# Substitutions in a nanobody against the exodeoxyribonuclease V alpha subunit

The target, all or part of the exodeoxyribonuclease V alpha subunit from Pseudomonadota: MKTSSNLPHNTDHPQEKLQGSVERVTFHSESSGFCVLRVKVKGQRELITVIGSAASATAGEYIDCLGFWVNDRQHGQQFKTVSIKIVPPTTAKAV

The starting binder, a nanobody of 113 residues: QVQLQESGGGLVQPGGSLRLSCAASGTLVRDTALGWYRQAPGKERELVASIELGGTTEYAESVEGRFTISRDNVKNTLYLQMNSLKPEDTAMYYCRDFISDSWGQGTQVTVSS

This is the structural model for those sequences.
């Protein structure tokens, strides 16, 4: 078999990136990591609801997420994450 | 639009039981994360119990072992079974959909001898 059947990119919901600062933590489970965040994203006029899993969640943190956009007719766009990376606060000035 | 309506509150003696219901519309209870909160006069609203998308539940220490959160996907309703009630459980109880950030209007639970 000599087919060049490299399919195009996996088109089953390709992951997207979202970056922003956490304005509010609506819910965070410390035991499971499940979280619902309201995130200020550059280029978006409204806060974005971000749903995912993270070991910690604190307002003011900057996050880098992979996931998918979904629509909530009632509250606008939501971003359902595959992963959340939280950038630590800049604590070097605490000295 | 997500709408939540609580019921099942009332007056009960210490040691008694109540089951609170939160009927949902505009979302399916199986497709969201939900919680029960309570607020006594002069106190902060506090999370009592939660159930997240994967079905994992958590409870405040003050109610663990006495309260059980559950959902009925057929009736599209969230429940809070409250056993061994104490006077300190007296509060207005609210359900919340964490994803839409929607609240019900609340149902009063009063535990007094």
């Amino acid at each position: 078999m000599k087919t060049s059947s490299n399919l195009p990119h996996n088109t089953d919901h390709p992951q997207e990136k979202l970056q922003g600062s956490v304005e509010r933590v609506t819910f965070h489970s410390e035991s499971s990591g499940f979280c619902v965040l309201r995130v200020k994203v550059k280029g978006q006029r409204e806060l974005i609801t971000v749903i995912g899993s993270a070991a910690s969640a604190t307002a003011g943190e900057y996050i880098d997420c992979l996931g998918f956009w979904v629509n909530d007719r009632q509250h606008g766009q939501q971003f359902k994450t595959v992963s959340i990376k939280i950038v630590p606060p800049t604590t070097a000035k605490a000295v | 639009q997500v709408q939540l309506q609580e019921s099942g509150g009332g007056l009960v003696q210490p040691g008694g039981s109540l089951r609170l219901s939160c009927a949902a519309s505009g979302t399916l209870v199986r497709d969201t994360a939900l919680g029960w909160y309570r607020q006594a006069p002069g106190k902060e609203r506090e999370l009592v119990a939660s159930i997240e998308l994967g079905g994992t539940t958590e409870y405040a220490e003050s109610v663990e072992g006495r309260f059980t959160i559950s959902r009925d996907n057929v009736k599209n309703t969230l429940y809070l079974q409250m056993n061994s009630l104490k006077p300190e459980d007296t509060a207005m109880y609210y359900c919340r959909d964490f994803i839409s950030d929607s609240w019900g209007q609340g149902t009063q639970v009063t535990v007094s001898s």

The site consists of target strands that carry hydrophobic F27, F34 and I51, polar T26 and H75, and basic R24 and R38, together with a serine-rich turn from S29 to S32. At the start, binder L47, S50 and F98 pack against target F27, while binder A33, E52 and L53 meet target F34. Binder E58 hydrogen bonds to target S29, and CDR3 reaches target T26, I51 and H75.

All structures and binding effects described here are computed predictions, and none has been measured. Numbering runs sequentially along each chain and follows no antibody scheme. Every substitution is in the binder, and each mutant is compared with its parent, the best design up to that point.

## 1. L53M

Does L53M strengthen binding to the target? No, predicted binding stays about the same.

Methionine rests against target F34 as the CDR2 leucine does, which suggests that either hydrophobic chain can cover the ring. Binder R96 loses its hydrogen bond to the target T26 backbone at little apparent cost. The parent keeps leucine.

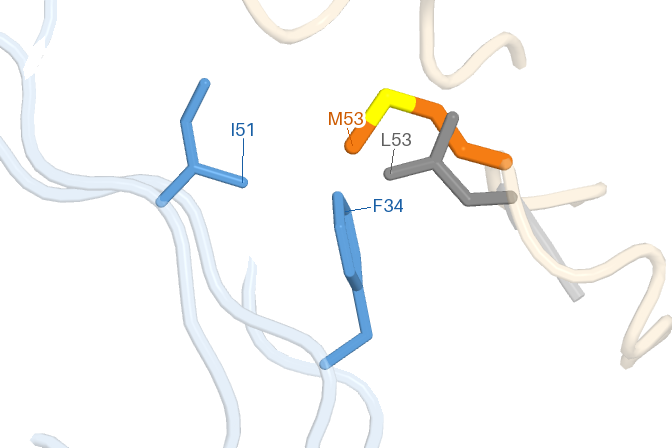
L53M beside target F34 and I51, with the old side chain in gray, the new one in orange and target residues in blue. In every panel, a dashed line is a polar contact in that particular model; the text goes by what most predictions agree on, which may be fewer bonds.

## 2. D101Q

Is binding gained or reduced with D101Q? It is predicted to be gained, and this mutant becomes the parent.

The CDR3 aspartate only packs against target T26. Glutamine hydrogen bonds to that threonine and also lies against target R38, so its extra length probably helps. Elsewhere, binder T56 meets target S32 and binder E58 bonds to the target E30 backbone, while binder R96 loses its bond to the target T26 backbone.

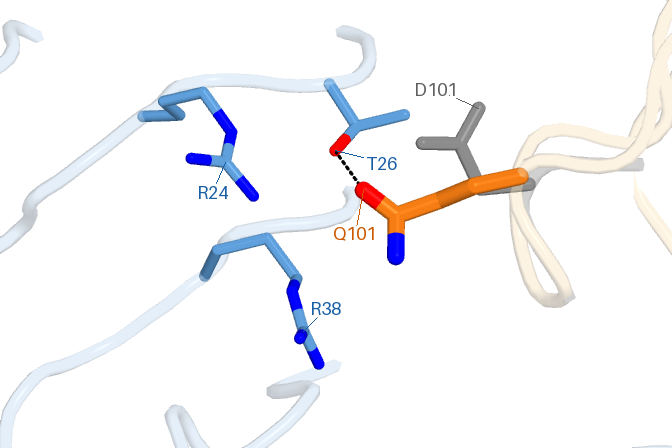
D101Q with target R24, T26 and R38.

## 3. L28S/D31N/T56I/E58D

Does L28S/D31N/T56I/E58D leave affinity intact? No, predicted affinity drops sharply.

Binder E58 makes hydrogen bonds along the target turn from S29 to S31, whereas the shorter aspartate here only grazes S31. Isoleucine at binder position 56 keeps the contact with target S32, and neither CDR1 position has a steady partner before or after. The lost bonds may matter in this combination, but no substitution is isolated.

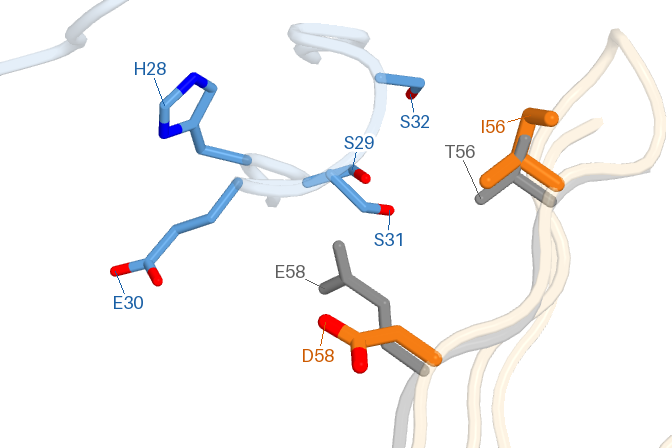
E58D and T56I along target residues H28 to S32.

## 4. D97E

Does D97E compromise binding? No, computed binding is about the same.

The CDR3 aspartate hardly reaches target H75, while the longer glutamate hydrogen bonds to it. Binder Q101 also adds packing against target T26. These contacts bring no clear advantage, so the parent stays as it is.

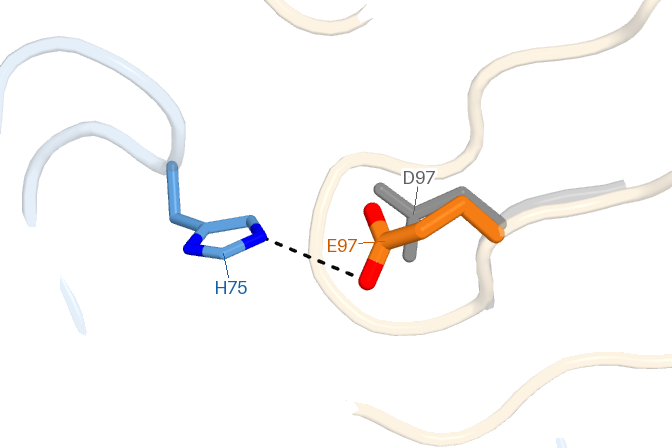
D97E next to target H75.

## 5. L53H/E58D/I99V

Does L53H/E58D/I99V strengthen binding? No, modelled binding gets much weaker.

The more polar histidine gives up most of leucine's contact with target F34. Binder D58 bonds to target S29 and S31 but lacks glutamate's backbone bonds, and the smaller V99 still meets target I51. Binder E52 gains packing against target S32, while binder Q101 loses its bond to target T26. Thinner hydrophobic cover is one plausible cause.

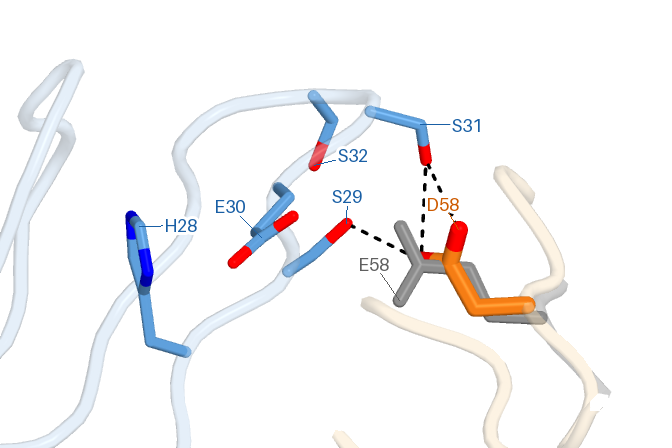
E58D beside target residues H28 to S32.

## 6. L28Q/T32Q/T56S/S100T

Is binding gained or reduced with L28Q/T32Q/T56S/S100T? It is greatly reduced in the prediction.

Binder position 56 trades packing against target S32 for a hydrogen bond to target S31, and binder T100 sits more firmly on target H75 than serine does. The two CDR1 positions still have no steady contact. Binder Q101 loses its bond to target T26, which may contribute along with the lost packing.

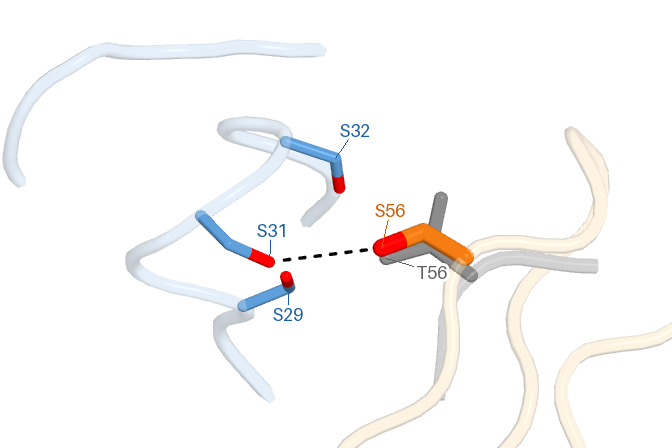
T56S with target S29, S31 and S32.

## 7. T27D/T56V/D97E/I99L

Does T27D/T56V/D97E/I99L leave affinity intact? No, expected affinity falls steeply.

In the parent, binder T56 and I99 lie against target S32 and I51 respectively, while binder T27 and D97 only brush the region of target H75. The mutant cannot be placed reliably on the target, so there are no new contacts to explain the loss. D97E is harmless alone, which points toward the other substitutions or their combination.

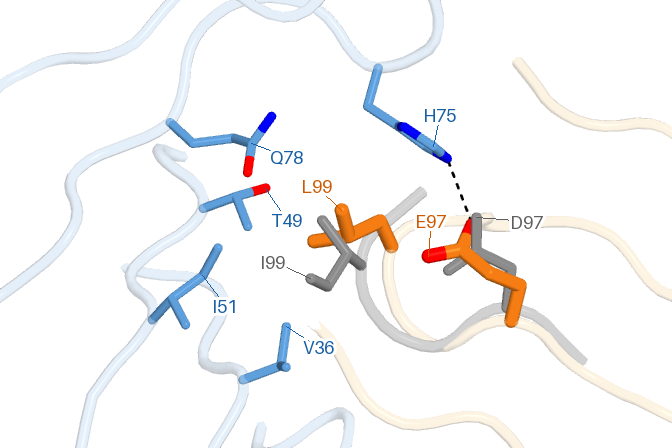
I99L and D97E with target V36, T49, I51, H75 and Q78.

## 8. L28D/F98Y/Q101D

Does L28D/F98Y/Q101D compromise binding? Yes, predicted binding is badly compromised.

Tyrosine keeps phenylalanine's contacts with target T26 and F27 and adds target V36. Binder D101 forms a salt bridge with target R24 but gives up the bond to target T26 and the packing against target R38. Binder position 28 stays out of contact.

Binder R96 and E58 move in opposite directions: R96, like its neighbor D97, gains a hydrogen bond, while E58, like T56, loses contact along the target turn. The gains apparently fail to offset the losses.

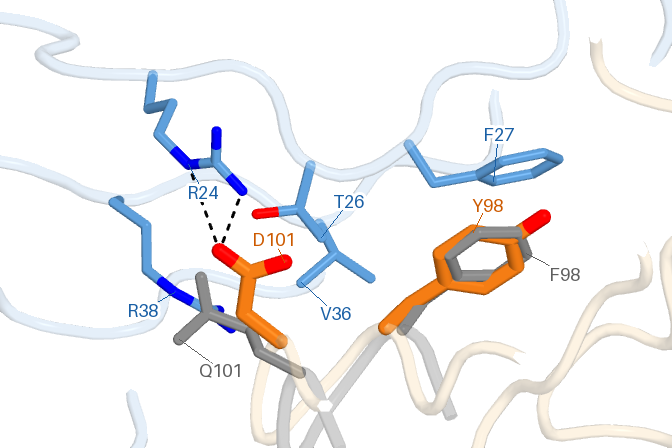
F98Y and Q101D with target R24, T26, F27, V36 and R38.

## 9. R96N/D97S/I99V

Does R96N/D97S/I99V strengthen binding? No, binding is computed to be far weaker.

All three CDR3 side chains shrink. In the parent, binder R96 and D97 lightly touch target T26 and H75 respectively, and binder I99 rests on target I51. The mutant has no dependable binding position, so a loss of support for the loop is only a guess.

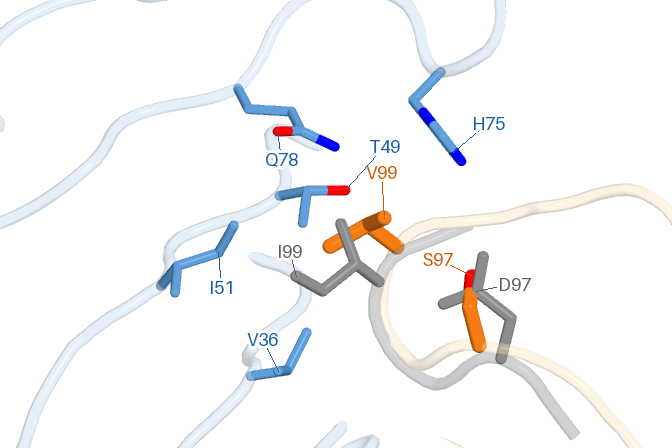
I99V and D97S with target V36, T49, I51, H75 and Q78.

## 10. R96Q

Is binding gained or reduced with R96Q? It is predicted to be reduced by a wide margin.

Both arginine and glutamine only skim target T26, and binder D97 even gains a hydrogen bond to target H75. The contacts do not explain this result. Arginine may help shape CDR3 or balance nearby acidic residues.

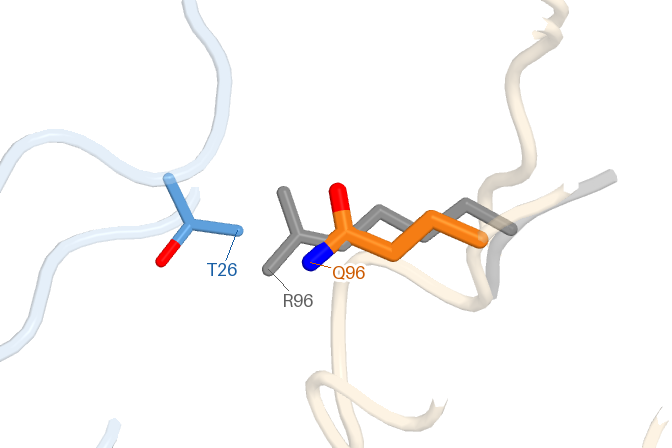
R96Q next to target T26.

## 11. E52D/T56I/E58D/D97E

Does E52D/T56I/E58D/D97E leave affinity unchanged? No, predicted affinity actually increases, and all four substitutions pass into the new parent.

Binder D52 keeps the bond to target S32 and the packing against target F34, and binder I56 still rests on target S32. Binder D58 bonds to target S29 and S31, though it loses glutamate's backbone bonds and packing. Binder E97 adds a bond to target H75, and binder Q101 gains packing against target T26.

D97E is neutral alone, and T56I/E58D also occurs in the much poorer mutant 3. The benefit therefore seems to depend on context, perhaps because the two shortened CDR2 acids fit the turn well together.

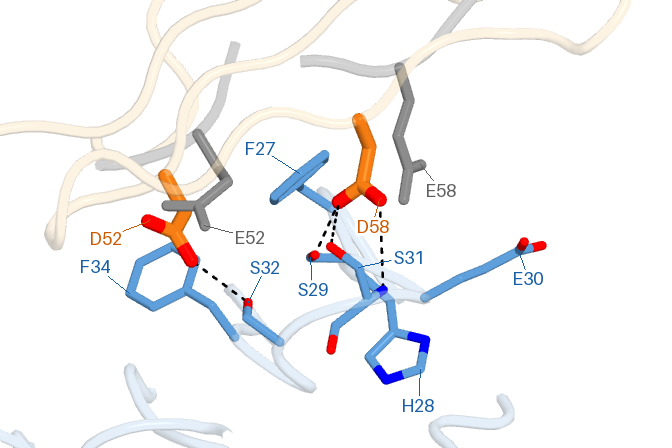
E58D and E52D with target F27 to S32 and F34.

## 12. T27L/S50Y/T57L/Q101E

Does T27L/S50Y/T57L/Q101E compromise binding? Yes, modelled binding suffers greatly.

Binder L27 gains packing against target Q74, binder E101 forms salt bridges with target R24 and R38, and binder R96 and I99 gain hydrogen bonds. Binder Y50 stays on target F27 and also bonds to target S29 and S31.

However, binder L57 loses a faint contact with target S31, I56 leaves target S32, D58 loses its bond to target S29, and F98 leaves target T26. Position 101 also stops bonding to that threonine. The bulky tyrosine may displace its neighbors, although it is not tested alone.

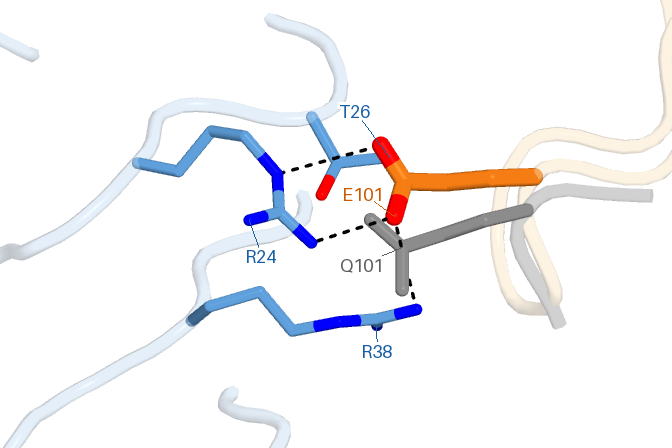
Q101E with target R24, T26 and R38.

## 13. G26S/L53A/I99V/Q101F

Does G26S/L53A/I99V/Q101F strengthen binding? No, expected binding is much weaker.

No trustworthy arrangement of the complex emerges, so only the old contacts offer clues. Alanine and valine trim side chains that cover target F34, I51 and H75, and phenylalanine cannot make glutamine's hydrogen bond to target T26. Binder G26 barely meets target Q74 in the parent. Any of these changes could contribute.

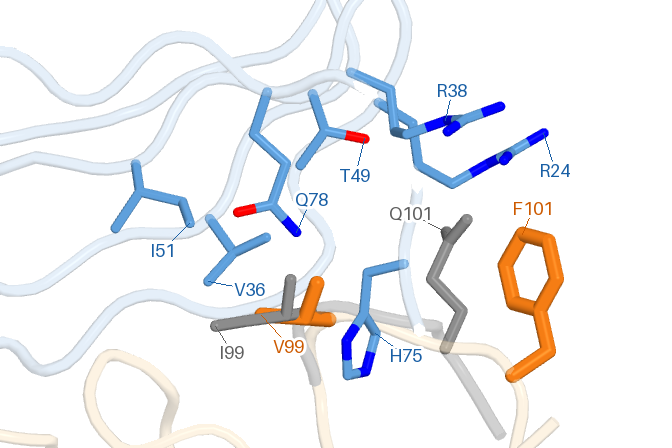
I99V and Q101F among target residues including R24, R38, I51 and H75.

## 14. L28S

Is binding gained or reduced with L28S? Neither, as predicted binding is essentially unchanged.

This CDR1 position makes no steady contact with the target as leucine or as serine, which probably explains its tolerance of a smaller, polar side chain. The parent is retained.

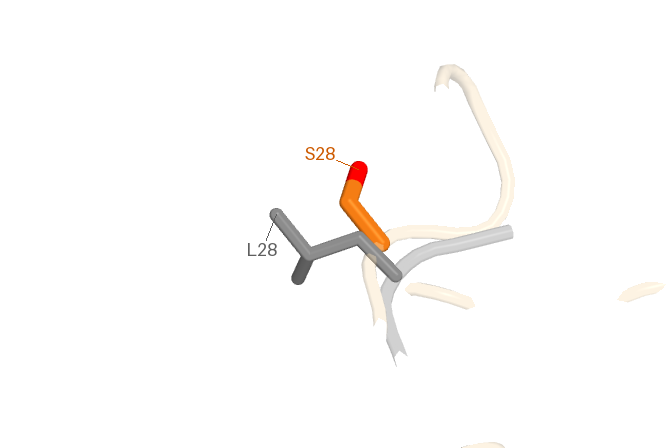
L28S, with no target residue near enough to be drawn.

## 15. S50I/D52E/R96Y

Does S50I/D52E/R96Y leave affinity intact? No, computed affinity drops a long way.

In the parent, binder S50 lies against target F27, D52 engages target S32 and F34, and R96 grazes target T26. The mutant's placement is too uncertain to give new contacts. Glutamate at position 52 serves in earlier parents, so added bulk at 50 and the loss of R96 are the likelier causes.

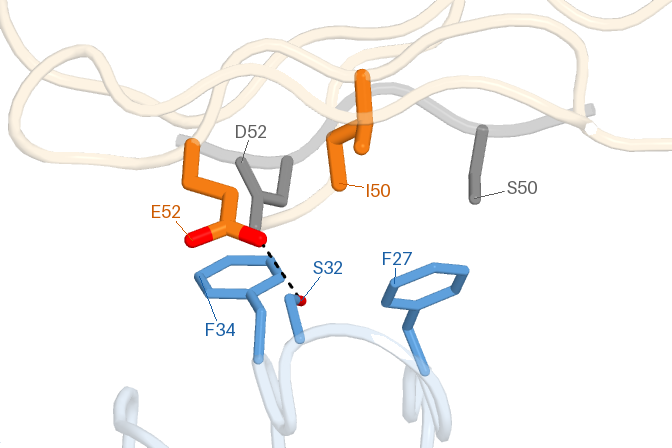
D52E and S50I with target F27, S32 and F34.

## 16. L28S/S100A/Q101E

Does L28S/S100A/Q101E compromise binding? It doesn't. It strengthens predicted binding, and this mutant becomes the parent.

Glutamate keeps glutamine's hydrogen bond to target T26 and its packing against target T26 and R38, and the charge adds salt bridges to target R24 and R38. Binder S28 now brushes target Q74, while binder A100 touches target H75 as lightly as serine does. The salt bridges are the likeliest source of the gain, though Q101E is not isolated and mutant 12 shows that they do not guarantee one.

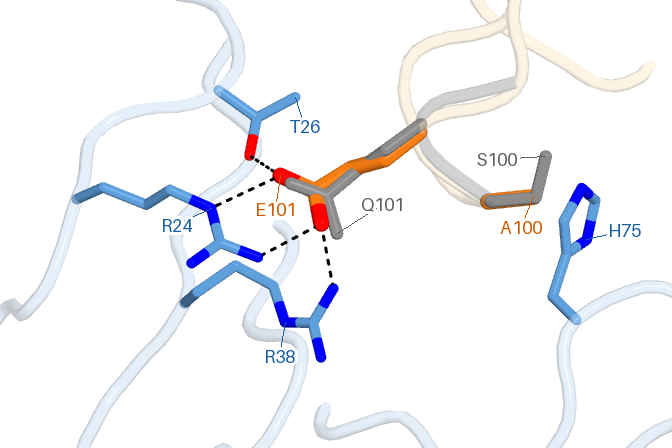
Q101E and S100A with target R24, T26, R38 and H75.

## 17. R30G/D52H/F98Y

Does R30G/D52H/F98Y strengthen binding? No, binding is predicted to be far weaker.

Histidine keeps aspartate's contacts with target S32 and F34 and adds target F27. Tyrosine still lies against target T26 and F27, binder position 30 remains without a steady partner, and binder E97 gains packing against target H75. These contacts do not account for the decline. Glycine might loosen CDR1, or the larger side chains might fit poorly.

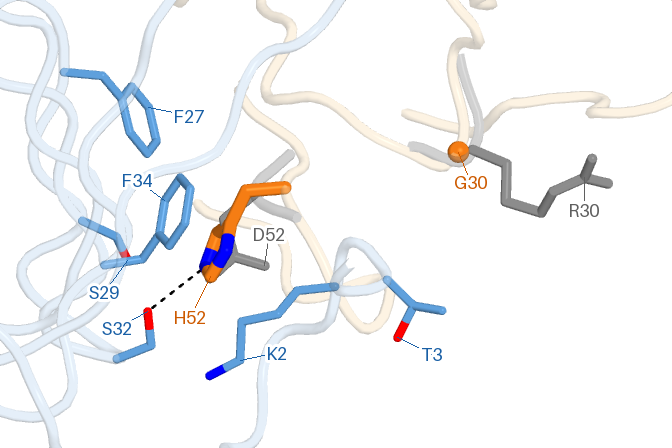
D52H and R30G with target residues including F27, S29, S32 and F34.

## 18. G26A/T27M/S28I

Is binding gained or reduced with G26A/T27M/S28I? Modelled binding is reduced, so the parent stays.

Binder positions 26 and 28 lose their faint contacts with target Q74. Binder M27 still brushes that residue but no longer reaches target H75, against which binder E97 gains packing. Such small shifts explain little, and a change in the shape of CDR1 is one possibility.

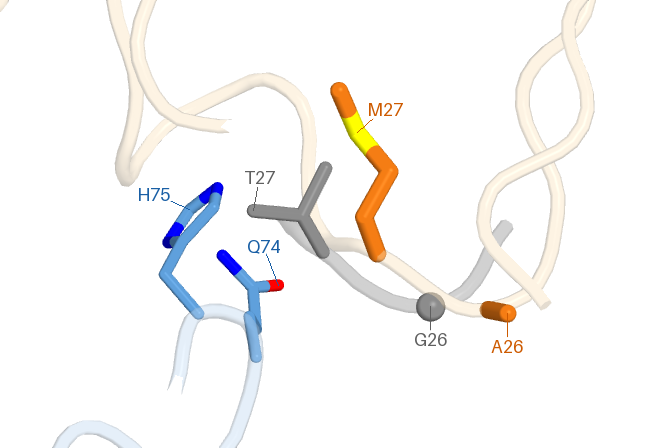
T27M and G26A with target Q74 and H75.

## Which design comes out best?

Mutant 16 does, with predicted binding far better than that of the starting nanobody. It differs from the start by L28S/E52D/T56I/E58D/D97E/S100A/D101E, and its interface is modelled with confidence.

Its sequence: QVQLQESGGGLVQPGGSLRLSCAASGTSVRDTALGWYRQAPGKERELVASIDLGGITDYAESVEGRFTISRDNVKNTLYLQMNSLKPEDTAMYYCREFIAESWGQGTQVTVSS

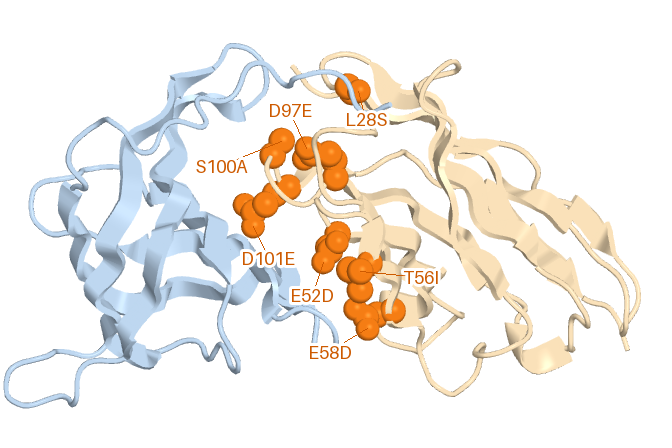
The whole final complex, with the target in pale blue, the binder in pale orange and the side chains that differ from the start as orange spheres.

## What does this target want from a binder?

The predictions favor a covered hydrophobic center. Binder L47, S50 and F98 meet target F27, binder A33 and L53 meet target F34, and binder I99 lies against target I51 and H75. Methionine serves about as well as leucine at position 53.

Around that center, they favor polar side chains of suitable reach. At binder position 101, glutamine improves on aspartate, and the best design has glutamate, which bonds to target T26 and pairs with target R24 and R38. Binder D52, I56 and D58 suit the target's serine-rich turn as a set, accompanied by binder E97 at target H75. Binder R96 is worth keeping despite its slight direct contact.

The clearest thing to avoid is replacing R96. Bulky residues at binder position 50, histidine or alanine at 53, tyrosine at 98, and valine or leucine at 99 also appear only in mutants with much weaker predicted binding, although always alongside other substitutions.